# A minibinder against an Actinomycetes cytoplasmic protein

The target is a cytoplasmic protein from Actinomycetes, or possibly one domain of it.

Target sequence: MQTFLPYPSFAESAAVLDRSRLGKQRVEALQVLRAVTIPTYGWRHHPAAKMWRGYVPGLTKYALEMTDAWIARGHSDTVRPQVLLFAPEVNDLRQDELDLPPWIGDEAFHLSHRSNLVRKDPEFYRDVFPGVPDDLPYVWPGETLR

Starting binder: QPMTEEQLEEFRQDLRVFLEDERESFREVIRQAIREGKSAGELRRIMAENRAVFLEDLRIFLADQ

Predicted structure:
């Protein structure tokens, strides 16, 4: 479970994901929303849920950008209506109008995500992220920011 | 309607990515549980919860194909 953020911008991050990962990312974003909001959810202790704790509107916007990119590429989607239920108000807001986690814009965080994408599919991501090493571990700020 | 060969190959690629990412997520949850010293009973509960999340993710994945 991850919220891929090769860039601080949610829309720019969605735009560079390969088809398979963008498709999965919209599903995982919904699961992170559930993990942050449902006290008994099985993955509530996952680092991806911890790093978004207290930022449901921001995470909802992230998930909307992933579903919107998926739909704009011509694909079927049943996830977007479910995402909207968490924070309907963000549908009409820009990312820069939202209170975002402090790790948004941390280069070490975003670089670790670019590195992971290159590792997962070097044929696709090597030219998208030129010069990025393929061996950096994920940065999980929920553990380090406490 | 039966899938074309191209649609079937796209489905196989998408399923491979799906399963790899679910496996990676499971490994991270288990690694953290071991690091935190979770009991055998707690680990069994975590594994059951992960199976439930996986099945829900798979259901959504299949519904949008």
């Amino acid at each position: 479970m991850q919220t891929f953020l090769p860039y601080p911008s949610f829309a720019e991050s969605a735009a560079v994901l390969d088809r398979s990962r963008l498709g999965k990312q919209r599903v995982e974003a919904l699961q992170v929303l559930r993990a942050v909001t449902i006290p008994t959810y099985g993955w509530r202790h996952h680092p991806a849920a911890k790093m978004w704790r207290g930022y449901v509107p921001g995470l909802t916007k992230y998930a909307l950008e992933m579903t919107d990119a998926w739909i704009a590429r011509g694909h079927s989607d049943t996830v977007r209506p479910q995402v909207l239920l968490f924070a309907p108000e963000v549908n009409d807001l820009r990312q820069d109008e939202l209170d975002l986690p402090p790790w948004i814009g941390d280069e070490a965080f975003h670089l670790s995500h670019r590195s992971n994408l290159v590792r997962k599919d070097p044929e696709f991501y090597r030219d998208v992220f030129p010069g990025v090493p393929d061996d950096l571990p994920y940065v999980w700020p929920g553990e380090t920011l406490r | 309607q039966p899938m074309t060969e191209e649609q079937l190959e796209e489905f196989r690629q998408d399923l491979r990515v799906f399963l790899e990412d679910e496996r990676e997520s499971f490994r991270e949850v288990i690694r953290q549980a071991i690091r935190e010293g979770k009991s055998a009973g707690e680990l069994r509960r975590i594994m059951a919860e992960n199976r439930a999340v996986f099945l829900e993710d798979l259901r959504i994945f299949l519904a949008d194909q």

All structures here are computed, and every statement about binding is a prediction from a modelled interface rather than a measurement.

## The target's W43 loop and R19 helix

Round 1 makes E49N in the binder's second helix, where E49 rests against target G42. Predicted affinity holds about level, and the starting design remains the template, the running best on which edits are made. N49 meets the same glycine, which suggests that this contact does not need a charge.

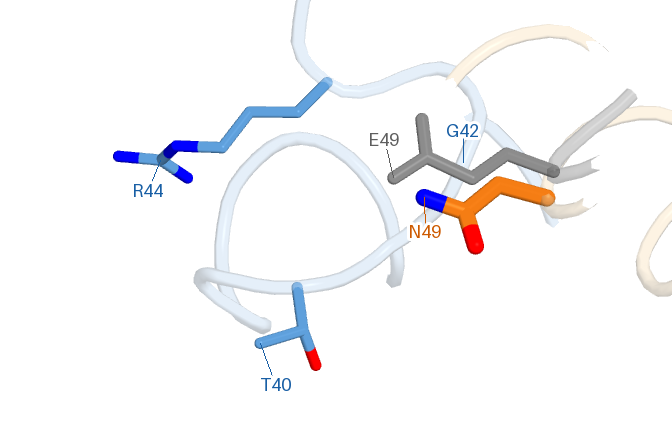
E49N beside target T40, G42 and R44, with the old side chain in gray, the new one in orange and target residues in blue. Only one of the repeated predictions is pictured each time, with dashes for its possible hydrogen bonds; the discussion ignores those that don't recur across predictions.

Round 2 makes N50D, replacing an asparagine that lies against target W43 and hydrogen-bonds to it. The variant outperforms the template in silico and takes its place. D50 keeps both interactions, and its carboxylate may be the stronger hydrogen-bond acceptor. Changes elsewhere could also count: backbone hydrogen bonds form with target R19 and Q31, while a salt bridge to target K24 disappears.

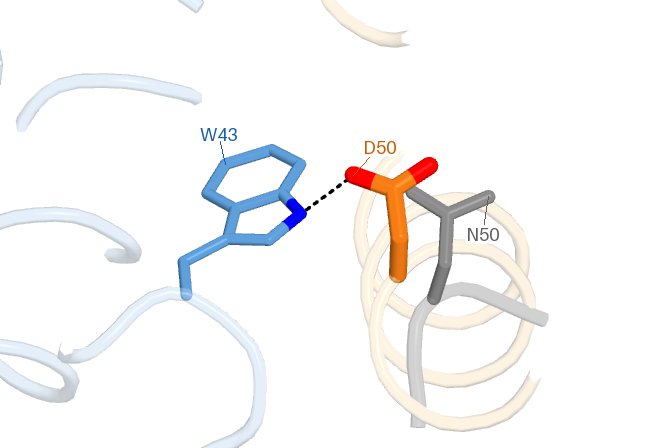
N50D beside target W43.

In round 3, S25L replaces a first-helix serine that hydrogen-bonds to target H46 and the backbone of target M1. Predicted affinity falls, and the serine stays. L25 touches target M1, W43 and H46 but has no hydroxyl to bond with. In this template, the added packing apparently fails to repay the lost hydrogen bonds.

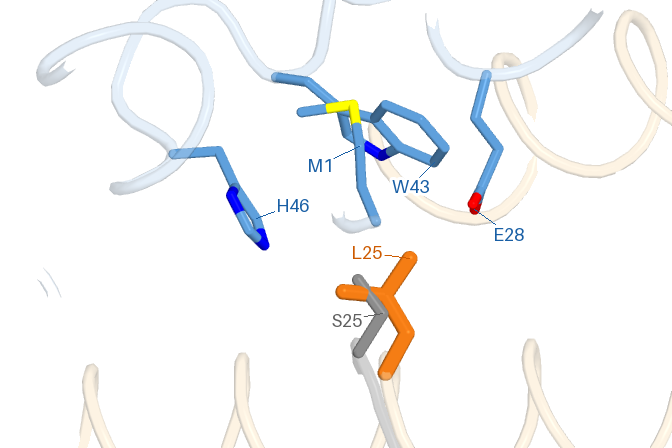
S25L among target M1, E28, W43 and H46.

Round 4 makes D14Q earlier in that helix, where D14 forms a salt bridge with target R19 and a hydrogen bond with target S20. The variant is less likely to bind, by the model, and is set aside. Q14 merely leans on R19, so the aspartate's charge and short reach probably suit this pair of partners better.

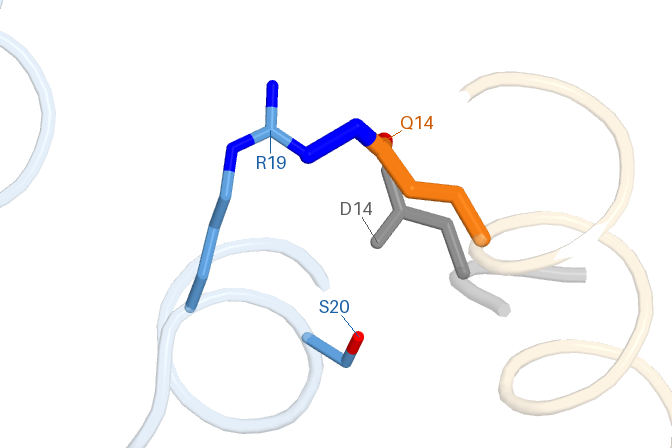
D14Q beside target R19 and S20.

## Binder position 53 and its surroundings

Round 5 makes V53W in the second helix. The valine sits against target Y41, G42 and W43, with a backbone hydrogen bond to target Q31. Predicted affinity rises, and the edit joins the template. W53 keeps that bond, adds one to target E28, and spreads across target E28, Q31, V32, A35 and W43. Its broad aromatic ring plausibly covers surface that valine cannot reach.

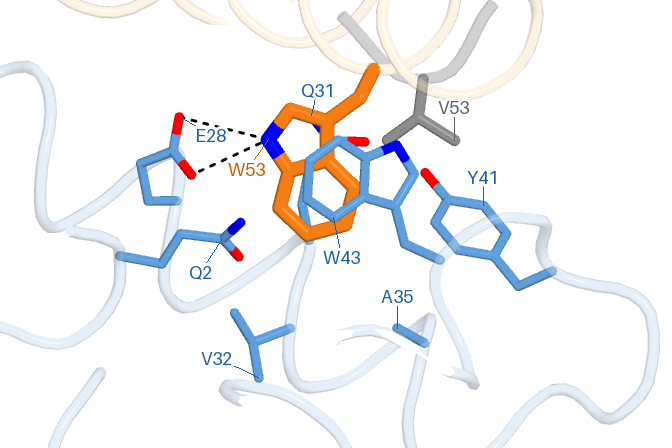
V53W among target Q2, E28, Q31, V32, A35, Y41 and W43.

Round 6 combines A52D+W53L. Binder A52 has no steady partner, whereas W53 spans the target's Q31 helix and W43. The pair underperforms in silico and is dropped. D52 finds no partner either, and L53 retreats to the loop residues that valine touched. Losing the ring is a likely cause, though aspartate also favors a helix less than alanine does.

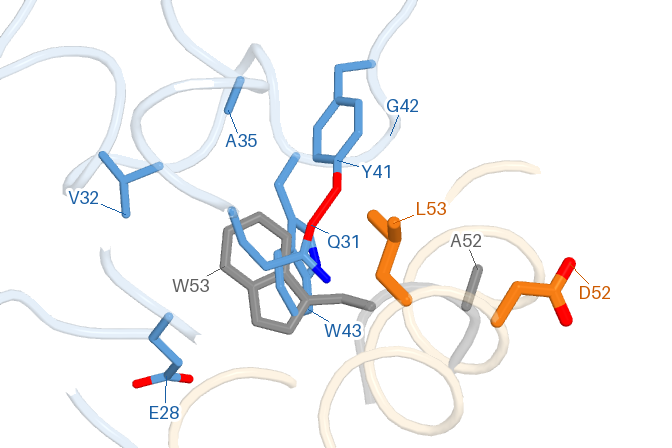
A52D+W53L with target E28, Q31, V32, A35, Y41, G42 and W43.

In round 7, E22S+I46E changes one residue in each helix, neither in steady contact with the target. By the model, binding becomes less likely, so the template stands. S22 grazes target K24, and E46 hydrogen-bonds to target H45. The binder also shifts and W53 loses its hydrogen bonds, which may outweigh the new contact.

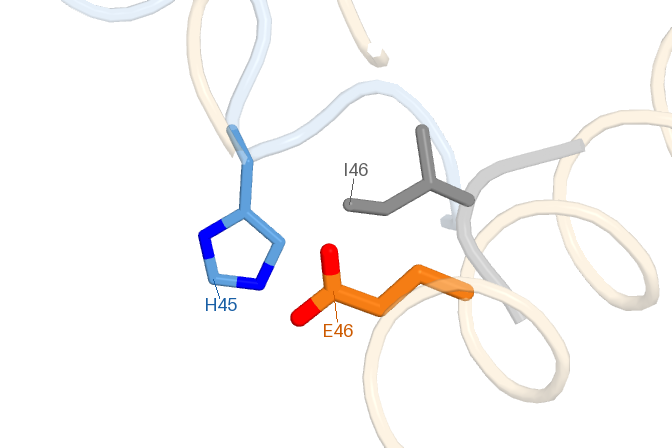
I46E beside target H45.

Round 8 makes D50Q+W53L, at residues that both touch target W43, with W53 also reaching the Q31 helix. Predicted affinity falls sharply, and neither edit is kept. Q50 still meets W43, while L53 again packs only against the loop. The larger loss than in round 6 hints that position 50 prefers aspartate, although its contacts do not show why.

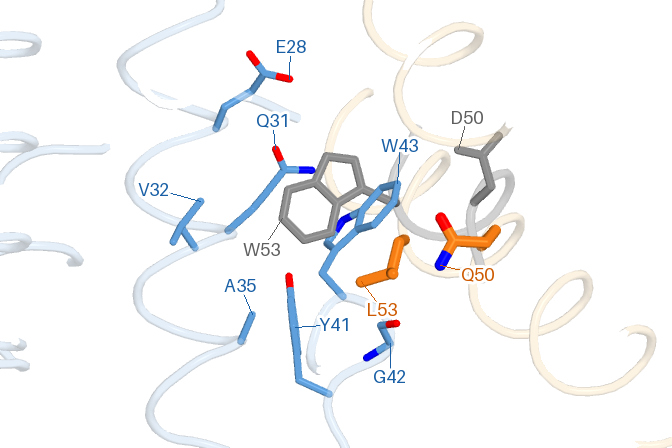
D50Q+W53L with target E28, Q31, V32, A35, Y41, G42 and W43.

Round 9, W53L+D57N, changes the same tryptophan along with an aspartate that touches target V27, hydrogen-bonds to Q31 and lies near E28. The variant underperforms by a wide margin in silico and is discarded. L53 returns to the loop, and N57 keeps the hydrogen bond. Any relief of repulsion from target E28 seems unable to offset the missing ring, but the contacts leave the size of the loss unexplained.

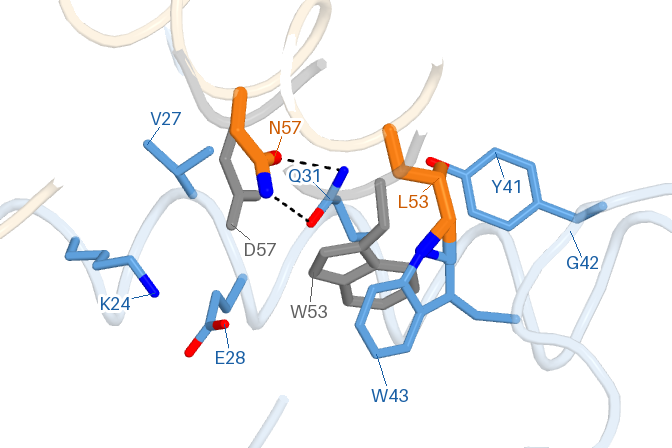
W53L+D57N with target K24, V27, E28, Q31, Y41, G42 and W43.

## Around target H45 and M1

Round 10 makes I46E alone, replacing an isoleucine with no steady target contact. Predicted affinity falls, leaving the template unchanged. E46 lies against target H45, the binder shifts, and W53 again loses its hydrogen bonds to target E28 and Q31. This edit could therefore account for round 7 without help from E22S.

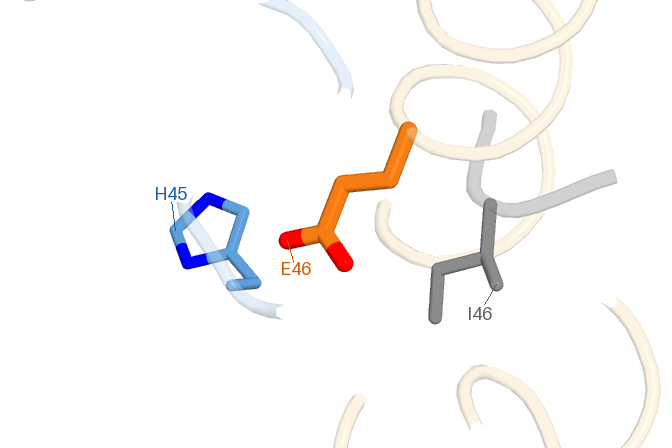
I46E next to target H45.

Round 11 joins S25L+I46E. In this template, S25 only brushes target M1 and W43, and I46 still lacks a partner. The combination outperforms in silico, and both edits are carried forward. L25 lightly touches target M1 and H46, E46 skims target W43, and binder V17 gains contact with target K24.

These faint contacts do not explain why two edits that failed separately succeed together. Possibly the serine now has no hydrogen bonds to forfeit, and leucine prevents the shift seen with I46E alone.

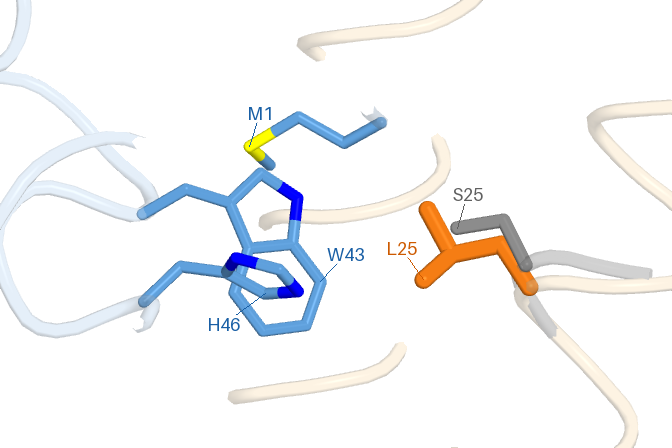
S25L among target M1, W43 and H46.

## Along the binder's second helix

Round 12 makes E56M+D64E. E56 touches target Q31 and forms a salt bridge with R34. D64 pairs with target R26, lies along S76 to T78, and hydrogen-bonds to both the backbone and side chain of T78. The variant is more likely to bind, by the model, and becomes the template. M56 has no steady contact, while E64 keeps all the aspartate's interactions. Its longer reach may improve their geometry, but neither edit can be credited alone.

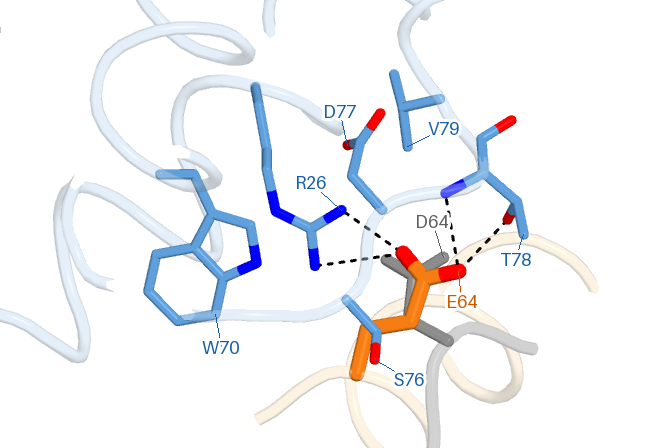
D64E among target R26, W70, S76, D77, T78 and V79.

In round 13, F61N replaces a phenylalanine lying over target G23 and K24. Predicted affinity falls steeply, so F61 stays. The variant cannot be placed on the target with confidence. Glycine leaves a helix's backbone exposed, and a flat ring probably covers that patch as a small polar amide cannot.

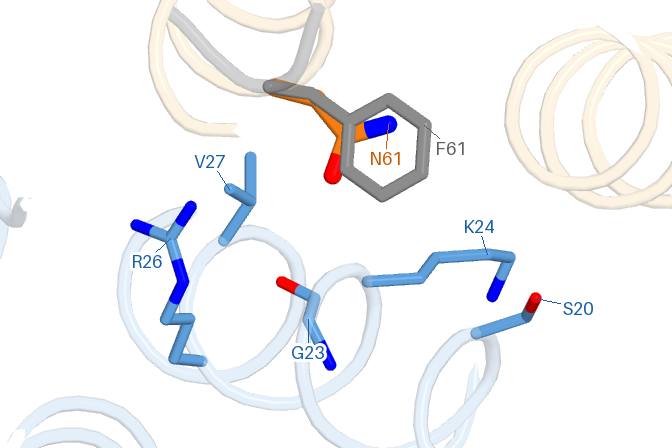
F61N with target S20, G23, K24, R26 and V27.

Round 14 makes E64K+Q65S, where E64 holds target R26 and T78 and the terminal Q65 rests on target W70. The pair underperforms heavily in silico and is rejected. K64 touches W70 and sits near the positive target R19, while S65 has no steady partner. Charge reversal, with the salt bridge and hydrogen bonds gone, is the likeliest cause, though Q65S may contribute.

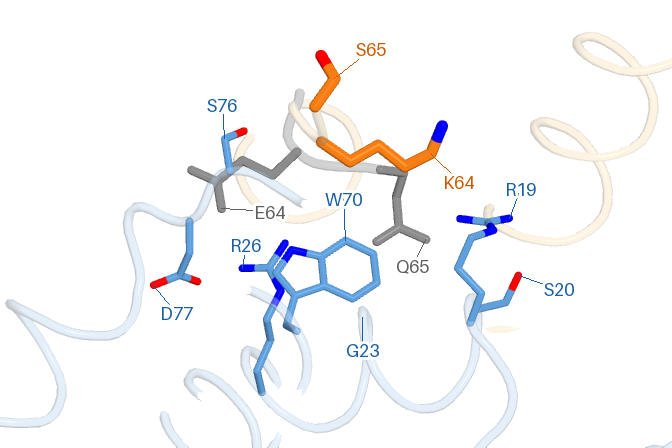
E64K+Q65S with target R19, S20, G23, R26, W70, S76 and D77.

Round 15, V29Y+E64H, replaces a first-helix valine touching target G42 and the glutamate bonded to target R26 and T78. The model finds binding far less likely, and the template is retained. No reliable placement emerges, so the new contacts are unknown. Histidine lacks the negative charge that suits R26, and tyrosine might crowd the G42 loop.

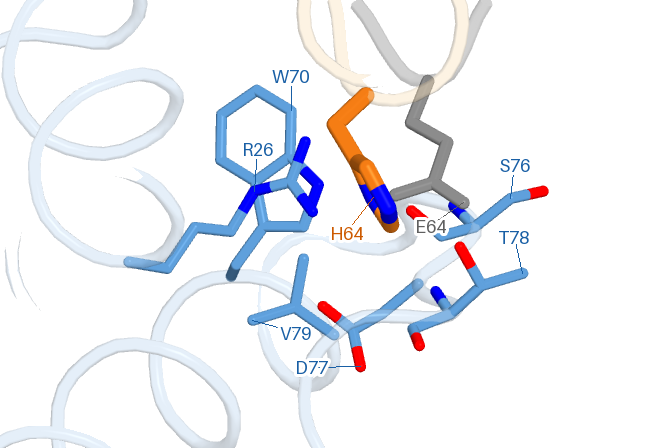
E64H, laid onto the template's pose, with target R26, W70, S76, D77, T78 and V79.

Round 16 makes W53Y, with the tryptophan now lying against target R34 and Y41. Predicted affinity is essentially unchanged, and the template keeps W53. Y53 meets the same partners, suggesting that an aromatic face matters more here than tryptophan's particular shape.

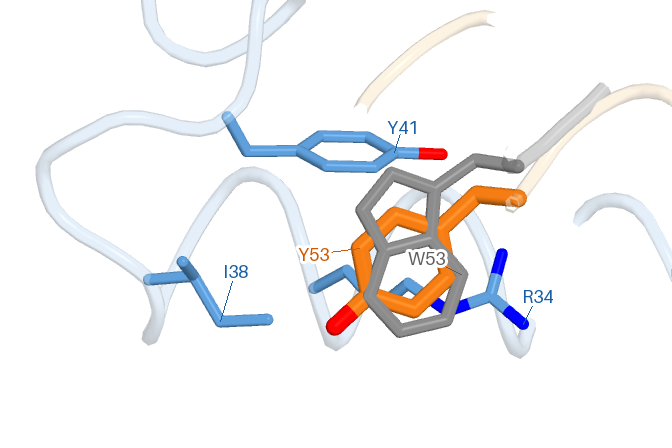
W53Y beside target R34, I38 and Y41.

## What the target asks of a binder

The best design is the one from round 12. It carries S25L+I46E+N50D+V53W+E56M+D64E and far outperforms the starting binder in silico, with a confidently modelled interface.

Final binder: QPMTEEQLEEFRQDLRVFLEDERELFREVIRQAIREGKSAGELRREMAEDRAWFLMDLRIFLAEQ

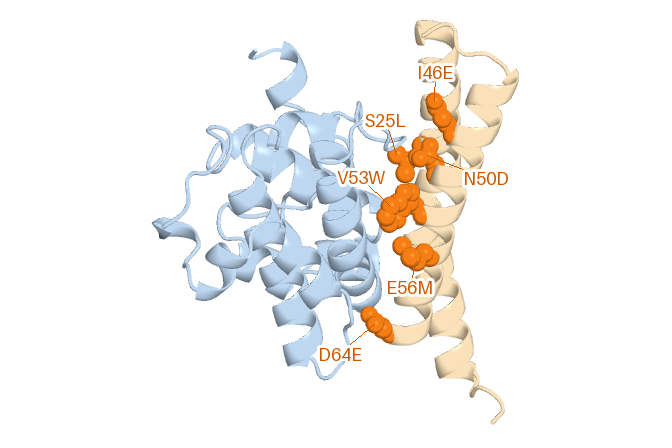
The whole final complex, with the target in pale blue, the binder in pale orange and side chains that differ from the start as orange spheres.

The predictions favor acidic side chains facing two target arginines: aspartate at binder position 14 for R19 and S20, and a carboxylate at 64 for R26 and T78. They also favor aromatic rings on the second helix, with phenylalanine at 61 over target G23 and K24, and tryptophan or tyrosine at 53 against target R34 and Y41. Aspartate is preferred to asparagine at binder position 50, beside the target's W43 loop. Keeping D57 looks prudent, although it is never edited alone, while position 49 tolerates losing its charge.

The model disfavors glutamine at 14, asparagine at 61, and every combination tried with leucine at 53 or without the acid at 64. Binder L25 and E46 are favored together although each loses when introduced alone, so an edit at those positions is best judged in the template that will carry it.